A minibinder for shikimate kinase

The binder covers a mostly helical surface of a shikimate kinase from Alphaproteobacteria, where hydrophobic side chains lie among polar and charged ones. All structures and binding effects here come from computation, not measurement.

Target: MSESPQPKRRRPPRRAASRTTERPVDRPNDRAAPRPDLILPPRVENAREPTIVLVGLMGVGKTTIGRRLAARLRLGFVDTDREIERASGMSIPEIFARFGEAHFRDGERRVIRRLLQGRRVVLATGGGAFMDEETRALILARATAVWLDADLDVLAERVSRRQGTRPLLTGADPRTVLGELAAVRNPIYALAPVHVRSEPLPHEATVTAILKAMRR

Starting binder: MSEEEKREKAVELAKEIIKYLKEHDGGNESSQFLISELEKALENGSSYEGFKPLFSFFKLLYF

The two are predicted to dock like this:
């Protein structure tokens, strides 16, 4: 963006952006056959508890619930869409328009990877992040994914209430649009190990349900 | 800073980014795309404004 472009003149990147896997000493990978990706994620090093990643349709309350969950656990909260915009200095629509979805998803995955390598937090993800197979595998391997699920009536009501008429919902029934999106996405969100129903209110009940579900 | 000075610094930065990507991430599709776009911008004599979104995309990938 504008700013002085001079800050970007520092330069060598801080470190190699991609990690090699050369240091997985003593991994039980001596077997002849590879293991399926559906097997348990590796332990977070040093017995620290893993980051919590909220997935689910837009409007289900990932940001509101995530912020409250983080406060209850005394963790930081990160919204990955805001982090993408901060890191790049571009809005997500600009990234899509200039570079297309495939490059956006790669950037999104890299942001998530960096966040998962850092301090334990609660992450709220954009609705499409878990749809990308590589991002999903990363989340399932390195974090506790929690699917926040809500009835379509709840989602439709929340979308309608947030503004009177949204251009992208003009000319179409919100329940029909959300139902079609849910039909495509919910089977994939269901791959998350923790499922929690997001009730209309109170939000603290949903946070309590998440905590209870994760203790199992 | 003049527009020509901004452009000259952008050209230097673009060349550094291309070198980094080729050395550290050359097999990645986004890195190859970014290398290609930076090379086109250099060849076409783009202004600073033409480089800026490419630098932003580099930041997304690595920062």
């Amino acid at each position: 963006m504008s700013e002085s472009p001079q800050p970007k003149r520092r330069r060598p990147p801080r470190r190699a952006a991609s990690r090699t896997t050369e240091r997985p000493v003593d991994r039980p990978n001596d077997r002849a056959a590879p293991r399926p990706d559906l097997i348990l994620p590796p332990r977070v090093e040093n017995a620290r508890e893993p980051t919590i990643v909220l997935v689910g349709l837009m409007g289900v309350g990932k940001t509101t619930i995530g912020r409250r969950l983080a406060a209850r656990l005394r963790l930081g909260f990160v919204d990955t869409d805001r982090e993408i915009e901060r890191a790049s200095g571009m809005s997500i629509p600009e990234i899509f328009a200039r570079f297309g979805e495939a490059h956006f998803r790669d950037g999104e995955r890299r942001v998530i990877r960096r966040l998962l390598q850092g301090r334990r937090v609660v992450l709220a993800t954009g609705g499409g992040a878990f749809m990308d197979e590589e991002t999903r595998a990363l989340i399932l391997a390195r974090a506790t994914a929690v699917w926040l699920d809500a009835d379509l009536d709840v989602l439709a009501e929340r979308v309608s209430r947030r503004q009177g008429t949204r251009p992208l919902l003009t000319g179409a029934d919100p329940r029909t649009v959300l139902g079609e999106l849910a039909a495509v996405r919910n089977p994939i969100y269901a791959l998350a190990p923790v499922h929690v129903r997001s009730e209309p209110l109170p939000h603290e009940a949903t946070v309590t349900a998440i905590l209870k579900a994760m203790r199992r | 800073m003049s527009e020509e000075e901004k452009r000259e610094k952008a050209v230097e930065l673009a060349k550094e980014i291309i070198k980094y990507l080729k050395e550290h991430d050359g097999g990645n599709e986004s890195s190859q795309f970014l290398i290609s776009e930076l090379e086109k911008a250099l060849e076409n004599g783009s202004s600073y404004e033409g480089f800026k979104p490419l630098f932003s995309f580099f930041k997304l990938l690595y920062f």

The binder has 63 residues and three helices. Each design applies one or more swaps to the incumbent, the best binder so far, and is compared with it.

1. Q: In the binder's second helix, F33 rests against target F99 and H103. True or false: F33L weakens predicted binding. A: True, it is predicted to be weaker, and the incumbent stays. The pose shifts, and L33 keeps H103 but loses F99. Leucine probably lacks the reach and flat face that let a ring cover both.

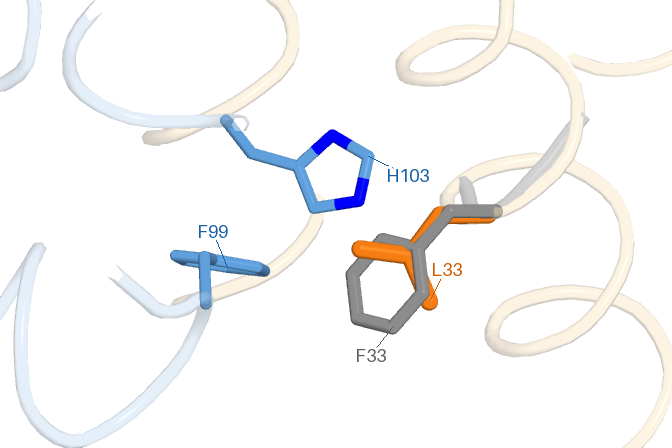
F33L beside target F99 and H103, with the old binder laid onto the new pose, the old side chain gray, the new orange and target residues blue. The close-ups each come from a single predicted structure, whose polar contacts are dashed; a bond that most other predictions lack is treated as absent in the text.

2. Q: From the binder's third helix, F57 also meets target F99 and H103. What would you expect of F57I? A: Expect much weaker binding, so the swap is dropped. No reliable bound arrangement emerges. Isoleucine is hydrophobic too, but being shorter and branched near the backbone, it probably cannot replace a ring against these aromatic neighbours.

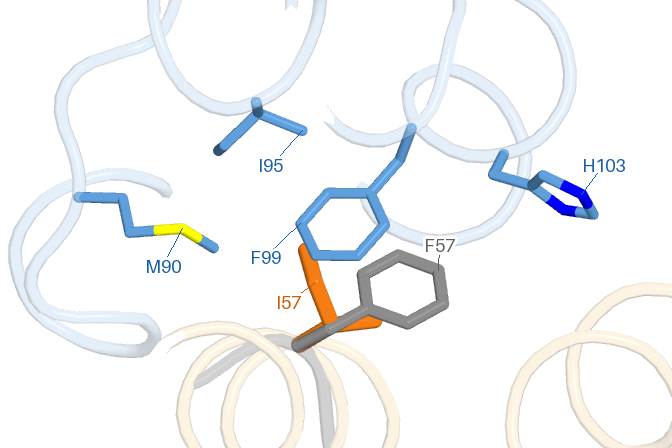
F57I on the earlier pose, with target M90, I95, F99 and H103.

3. Q: Binder S30, in the second helix, hydrogen-bonds to target H103 and D106, while F33 and F57 lie against target F99 and H103. Evaluate the effect of S30T, F33W and F57I together. A: Predicted affinity falls sharply, and the incumbent stands. The binder cannot be placed with confidence. F57I does as much alone, so this says little about the other two swaps.

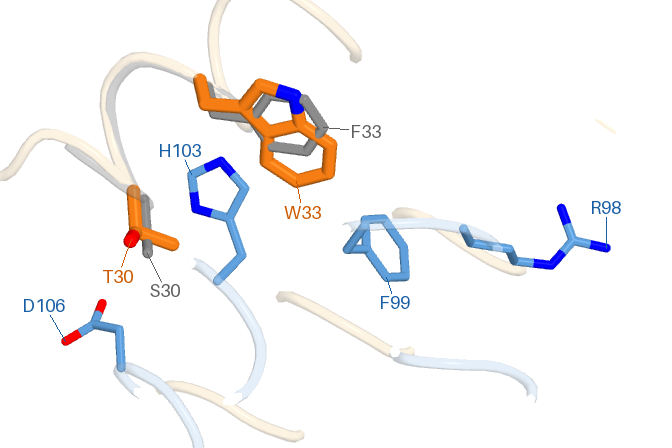
S30T and F33W on the earlier pose, with target R98, F99, H103 and D106.

4. Q: Binder E16 (first helix) and K52 (third) have no lasting target contact; S56 hydrogen-bonds to the backbone of target S88 and touches M90. Imagine a version differing only by E16L, K52D and S56E. How would it compare? A: Its predicted affinity is far lower, and it is discarded. The pose moves, and E56 leans on target S88 and M90 without the hydrogen bond, while L16 and D52 stay uninvolved. Glutamate may be too bulky or charged here, but the contacts do not settle which swap is responsible.

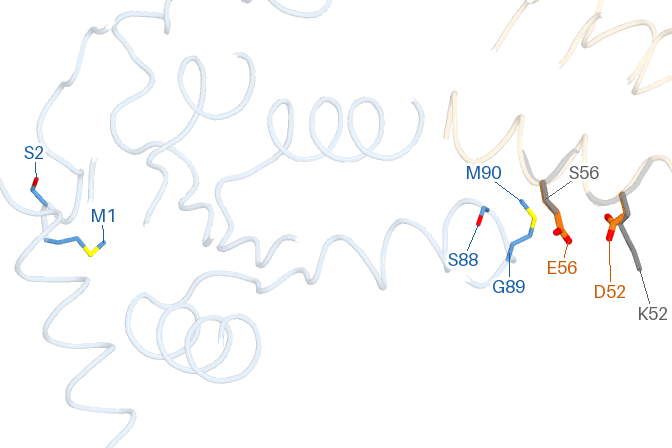
S56E and K52D, with target S88, G89 and M90.

5. Q: Binder S30 hydrogen-bonds to target H103 and D106 and sits against the latter. Is predicted binding better after S30T alone, or not? A: Better, yes, and this becomes the incumbent. T30 keeps the hydrogen bonds and now also presses against H103. As the pose adjusts, binder N28 gains a hydrogen bond to target D106, while binder L60 loses target I95. Threonine likely helps by preserving the hydroxyl while adding a methyl group for a snugger fit.

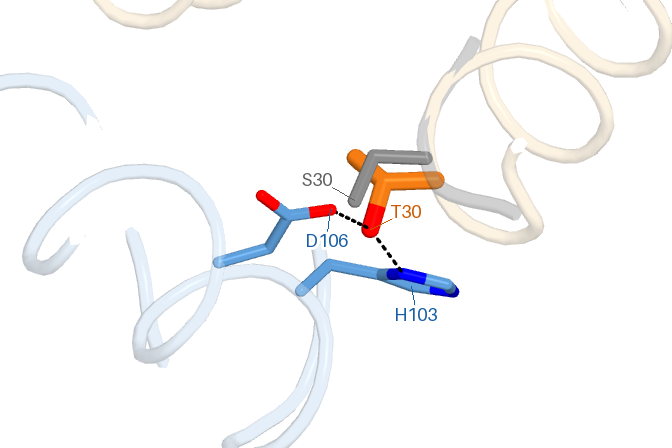
S30T, with target H103 and D106.

6. Q: Binder F33 touches target F99 and H103. In the third helix, K59 grazes target A87, L60 nestles against target I84, S88 and G107 with a backbone hydrogen bond to R114, and Y62 hydrogen-bonds to target R110. True or false: F33W, K59M, L60E and Y62W together weaken predicted binding. A: True, by a wide margin, and none is kept. The modelled pose is unreliable. Putting a charge into leucine's largely nonpolar niche is a plausible cause, though untested alone.

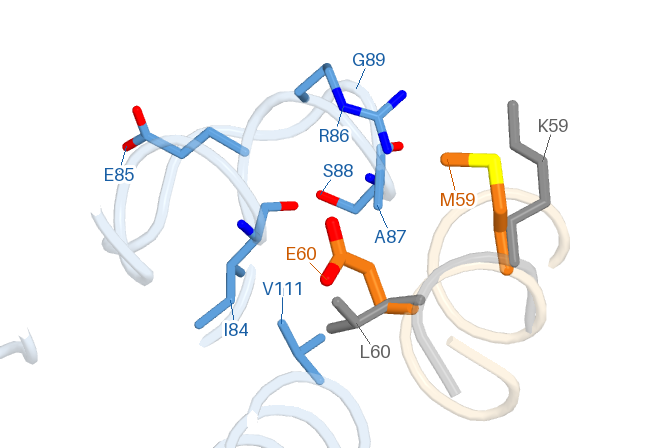
L60E and K59M on the earlier pose, with target I84, A87, S88 and V111.

7. Q: H24, in the binder's first helix, has no consistent target contact. What would you expect of H24N? A: Expect roughly unchanged binding, so the incumbent remains. The pose shifts, but N24 finds no steady partner either, which suggests this position contributes little.

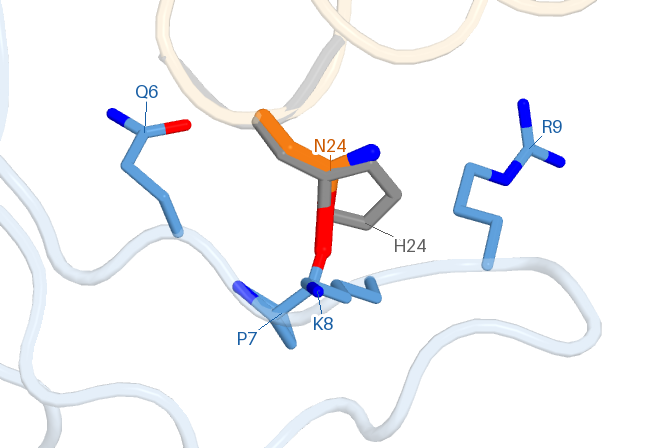
H24N near target Q6, P7, K8 and R9, with the old binder laid onto the new pose.

8. Q: Binder loop residue D25 forms a salt bridge with target R110. Binder L60 contacts target I84, S88 and G107, binder L61 lies along R110, and both backbones hydrogen-bond to target R114, which the binder's terminal F63 brushes. Evaluate D25Y, L60F, L61H and F63I together. A: Computed affinity drops steeply, and the design is set aside. No dependable pose is found. Tyrosine cannot form the salt bridge, and rings may fit poorly in the leucines' places, but these effects cannot be separated.

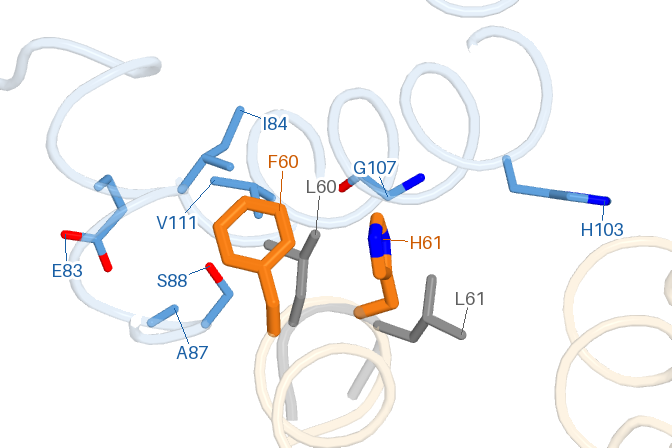
L60F and L61H on the earlier pose, with target I84, S88, H103 and G107.

9. Q: Binder loop residue N28 hydrogen-bonds to target D106 and R110, K59 skims target A87, and L61 rests on target R110 with its backbone bonded to R114. Imagine the incumbent with N28Q, K59Y and L61D. How would it compare? A: Its predicted affinity is much lower, so the incumbent holds. Where it would dock is uncertain. Glutamine may overshoot asparagine's partners, and aspartate, despite the nearby arginine, gives up leucine's nonpolar surface; neither explanation is isolated.

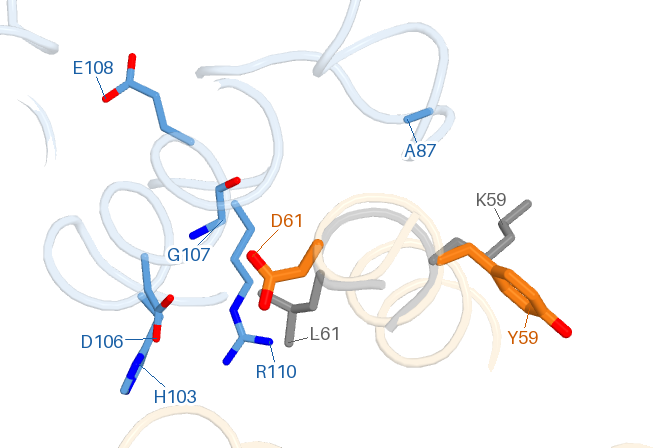
L61D and K59Y on the earlier pose, with target A87, D106, G107 and R110.

10. Q: Binder N28 bonds to target D106 and R110, while binder S31 (second helix) and K59 lightly touch target R110 and A87, respectively. Is predicted binding better after N28Y, S31Q and K59L, or not? A: Not. It is far worse, and the swaps are dropped. In a shifted pose, Y28 loses its hydrogen bonds and only grazes target R9, and binder D25 loses its salt bridge to R110. Q31 and L59 remain marginal. The broken polar network is the likeliest explanation.

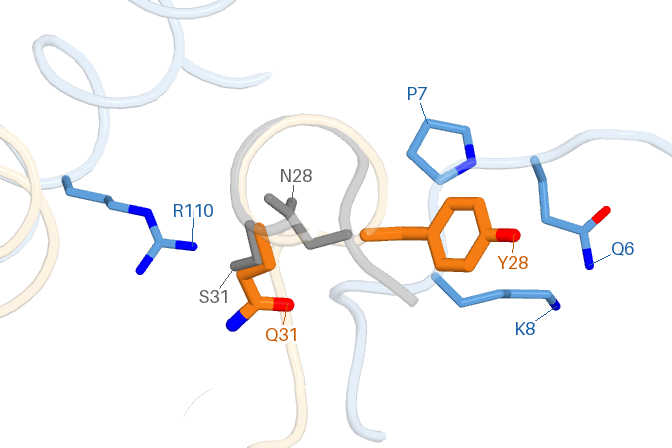
N28Y and S31Q near target Q6, P7, K8 and R110, with the old binder laid onto the new pose.

11. Q: Along the binder's third helix, P53 meets target R98, S56 meets S88 and M90, F57 now meets I95, F99 and H103, and L61 meets R110 and R114. True or false: P53Q, S56H, F57W and L61Q together weaken predicted binding. A: True, greatly, and the incumbent is unchanged. No trustworthy complex results. Tryptophan may crowd the site and glutamines reduce nonpolar contact, but no single swap can be blamed.

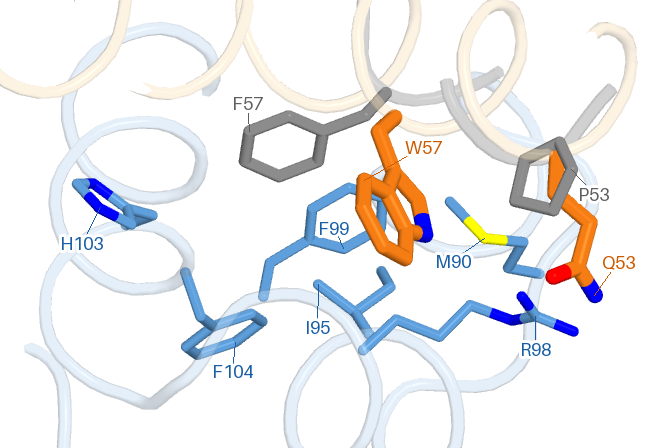
F57W and P53Q on the earlier pose, with target I95, R98, F99 and H103.

12. Q: Binder F33, L54 and F57 all contact target F99, and binder L60 sits against target I84, S88 and G107. What would you expect of F33L, L54D, F57L and L60F together? A: Expect far weaker binding; none is retained. The prediction settles on no convincing pose. F33L is already unfavorable alone, and removing another ring while adding a charge probably undoes the hydrophobic cluster around F99.

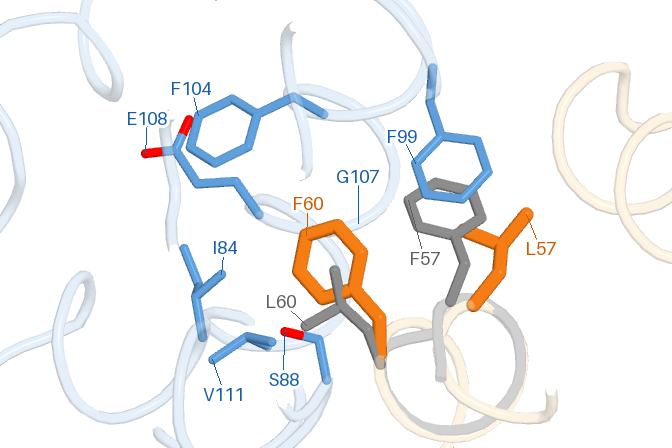
L60F and F57L, with target I84, S88, F99 and G107.

13. Q: Binder T30 bonds to and rests against target H103 and D106, while binder K59 and F63 just reach target A87 and R114, respectively. Evaluate T30N, K59V and F63H together. A: Predicted affinity decreases greatly, and the incumbent stays. The binder's placement is doubtful. T30N is the natural suspect, since it replaces a well-connected hydroxyl with a longer amide, though valine's poor helix propensity could also matter.

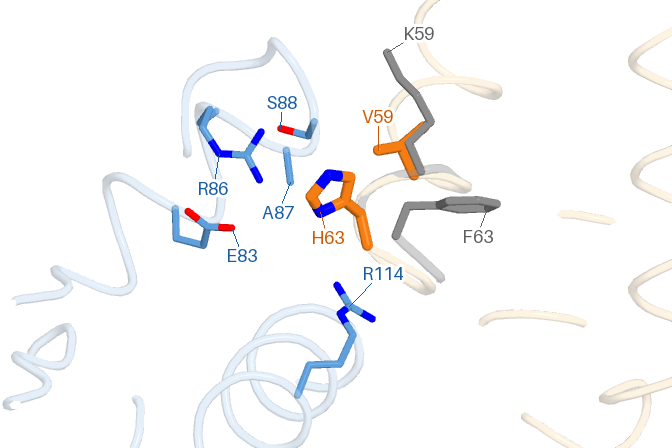
F63H and K59V on the earlier pose, with target E83, A87 and R114.

14. Q: Binder D25 pairs with target R110, F33 touches target F99 and H103, and S56 bonds to the backbone of target S88 beside M90. Imagine a version differing only by D25E, F33Y and S56G. How would it compare? A: Its predicted affinity is higher, making it the incumbent. E25 keeps the salt bridge. Y33 keeps the ring contacts and adds a hydrogen bond to the backbone of target R98. G56 only brushes target A87, S88 and M90, so serine's hydrogen bond appears dispensable. The tyrosine hydroxyl may explain the gain, but the swaps share the credit.

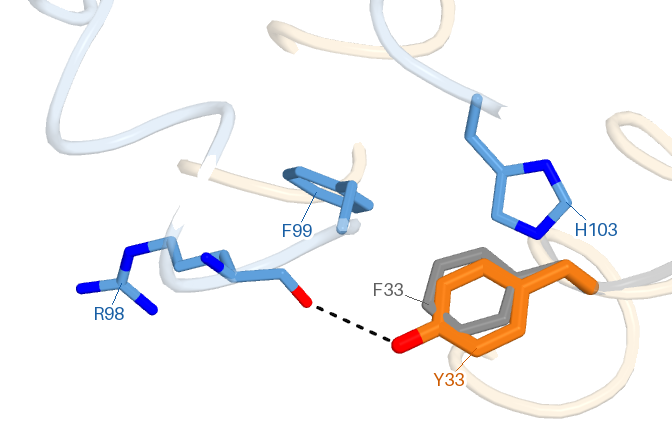
F33Y with target R98, F99 and H103, the old binder laid onto the new pose.

15. Q: E29, in the binder's second helix, makes glancing contact with target H103. Is predicted binding better after E29R, or not? A: Not better; it is about the same, and the swap is not kept. R29 forms a salt bridge with target D106, yet no benefit follows. Perhaps the pair gains little over contact with water, or D106 is already well served by binder N28 and T30.

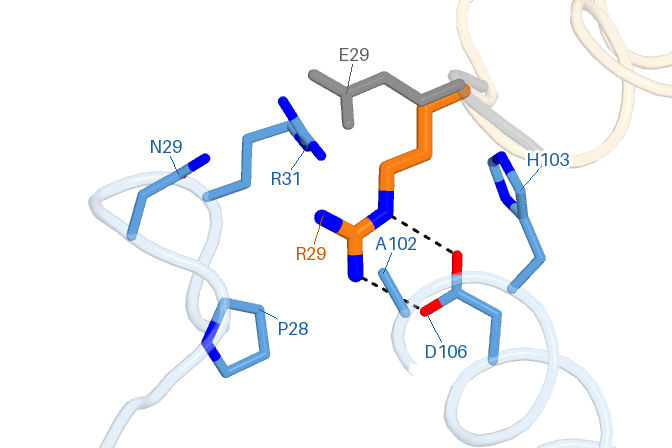
E29R, with target A102, H103 and D106.

16. Q: Binder S31, K59, Y62 and F63 now make only faint contacts: S31 with target R110, K59 with A87 and R114, Y62 with R110 and R114, and F63 with R86 and R114. True or false: S31A, K59N, Y62H and F63N together weaken predicted binding. A: False, it is predicted to strengthen, giving a new incumbent. N59 hydrogen-bonds to the backbone of target A87, N63 settles against A87, and binder L60 regains contact with target S88. A31 has no steady partner and H62 stays peripheral. Smaller polar residues may seat this end more closely, though none is tested alone.

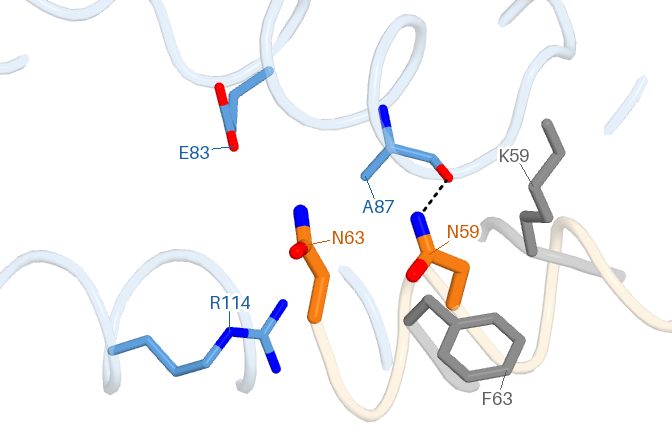
F63N and K59N, with target E83, A87 and R114.

17. Q: Binder N28 bonds to target D106 and R110, F57 lies against target I95, F99 and H103, and N59 and N63 engage target A87. What would you expect of N28R, F57M, N59G and N63R together? A: Expect much weaker binding, leaving the incumbent in place. No credible pose appears. The design removes a central ring and hydrogen-bonding amides and puts a positive charge near target R110, any of which could contribute.

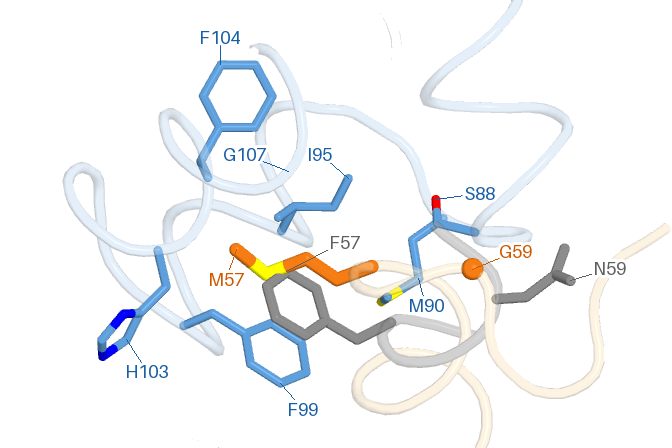
F57M and N59G on the earlier pose, with target S88, I95, F99 and H103.

Design 16 is the best overall, carrying D25E, S30T, S31A, F33Y, S56G, K59N, Y62H and F63N. It is predicted to bind far better than the starting binder, with a confidently modelled interface.

Final binder: MSEEEKREKAVELAKEIIKYLKEHEGGNETAQYLISELEKALENGSSYEGFKPLFGFFNLLHN

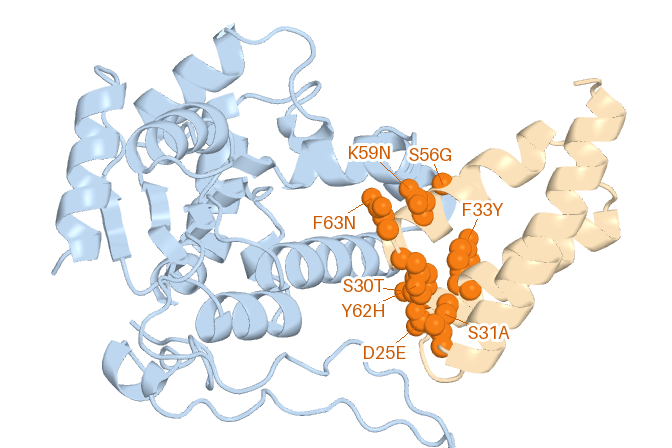
The final complex, with the target pale blue, the binder pale orange and side chains that differ from the start as orange spheres.

Against this target, the predictions favor aromatic rings beside target F99 and H103: phenylalanine at binder 57, and phenylalanine or tyrosine at 33, where tyrosine also reaches the backbone of target R98. Binder P53 and L54 extend this nonpolar patch. Binder L60 fits against target I84, S88 and G107, binder L61 lies along R110, and both offer their backbones to R114.

They also favor a polar network at target H103, D106 and R110, supplied by threonine at binder 30, asparagine at 28 and an acidic residue at 25. Asparagines at binder 59 and 63 appear to suit target A87, and glycine is tolerated at 56.

The clearest swaps to avoid are F57I and F33L, each predicted to weaken binding alone. Replacing binder N28, L60 or L61 also looks risky, though that evidence comes only from combined swaps. The swaps tried at binder 24 and 29 bring no predicted gain, even when one adds a salt bridge.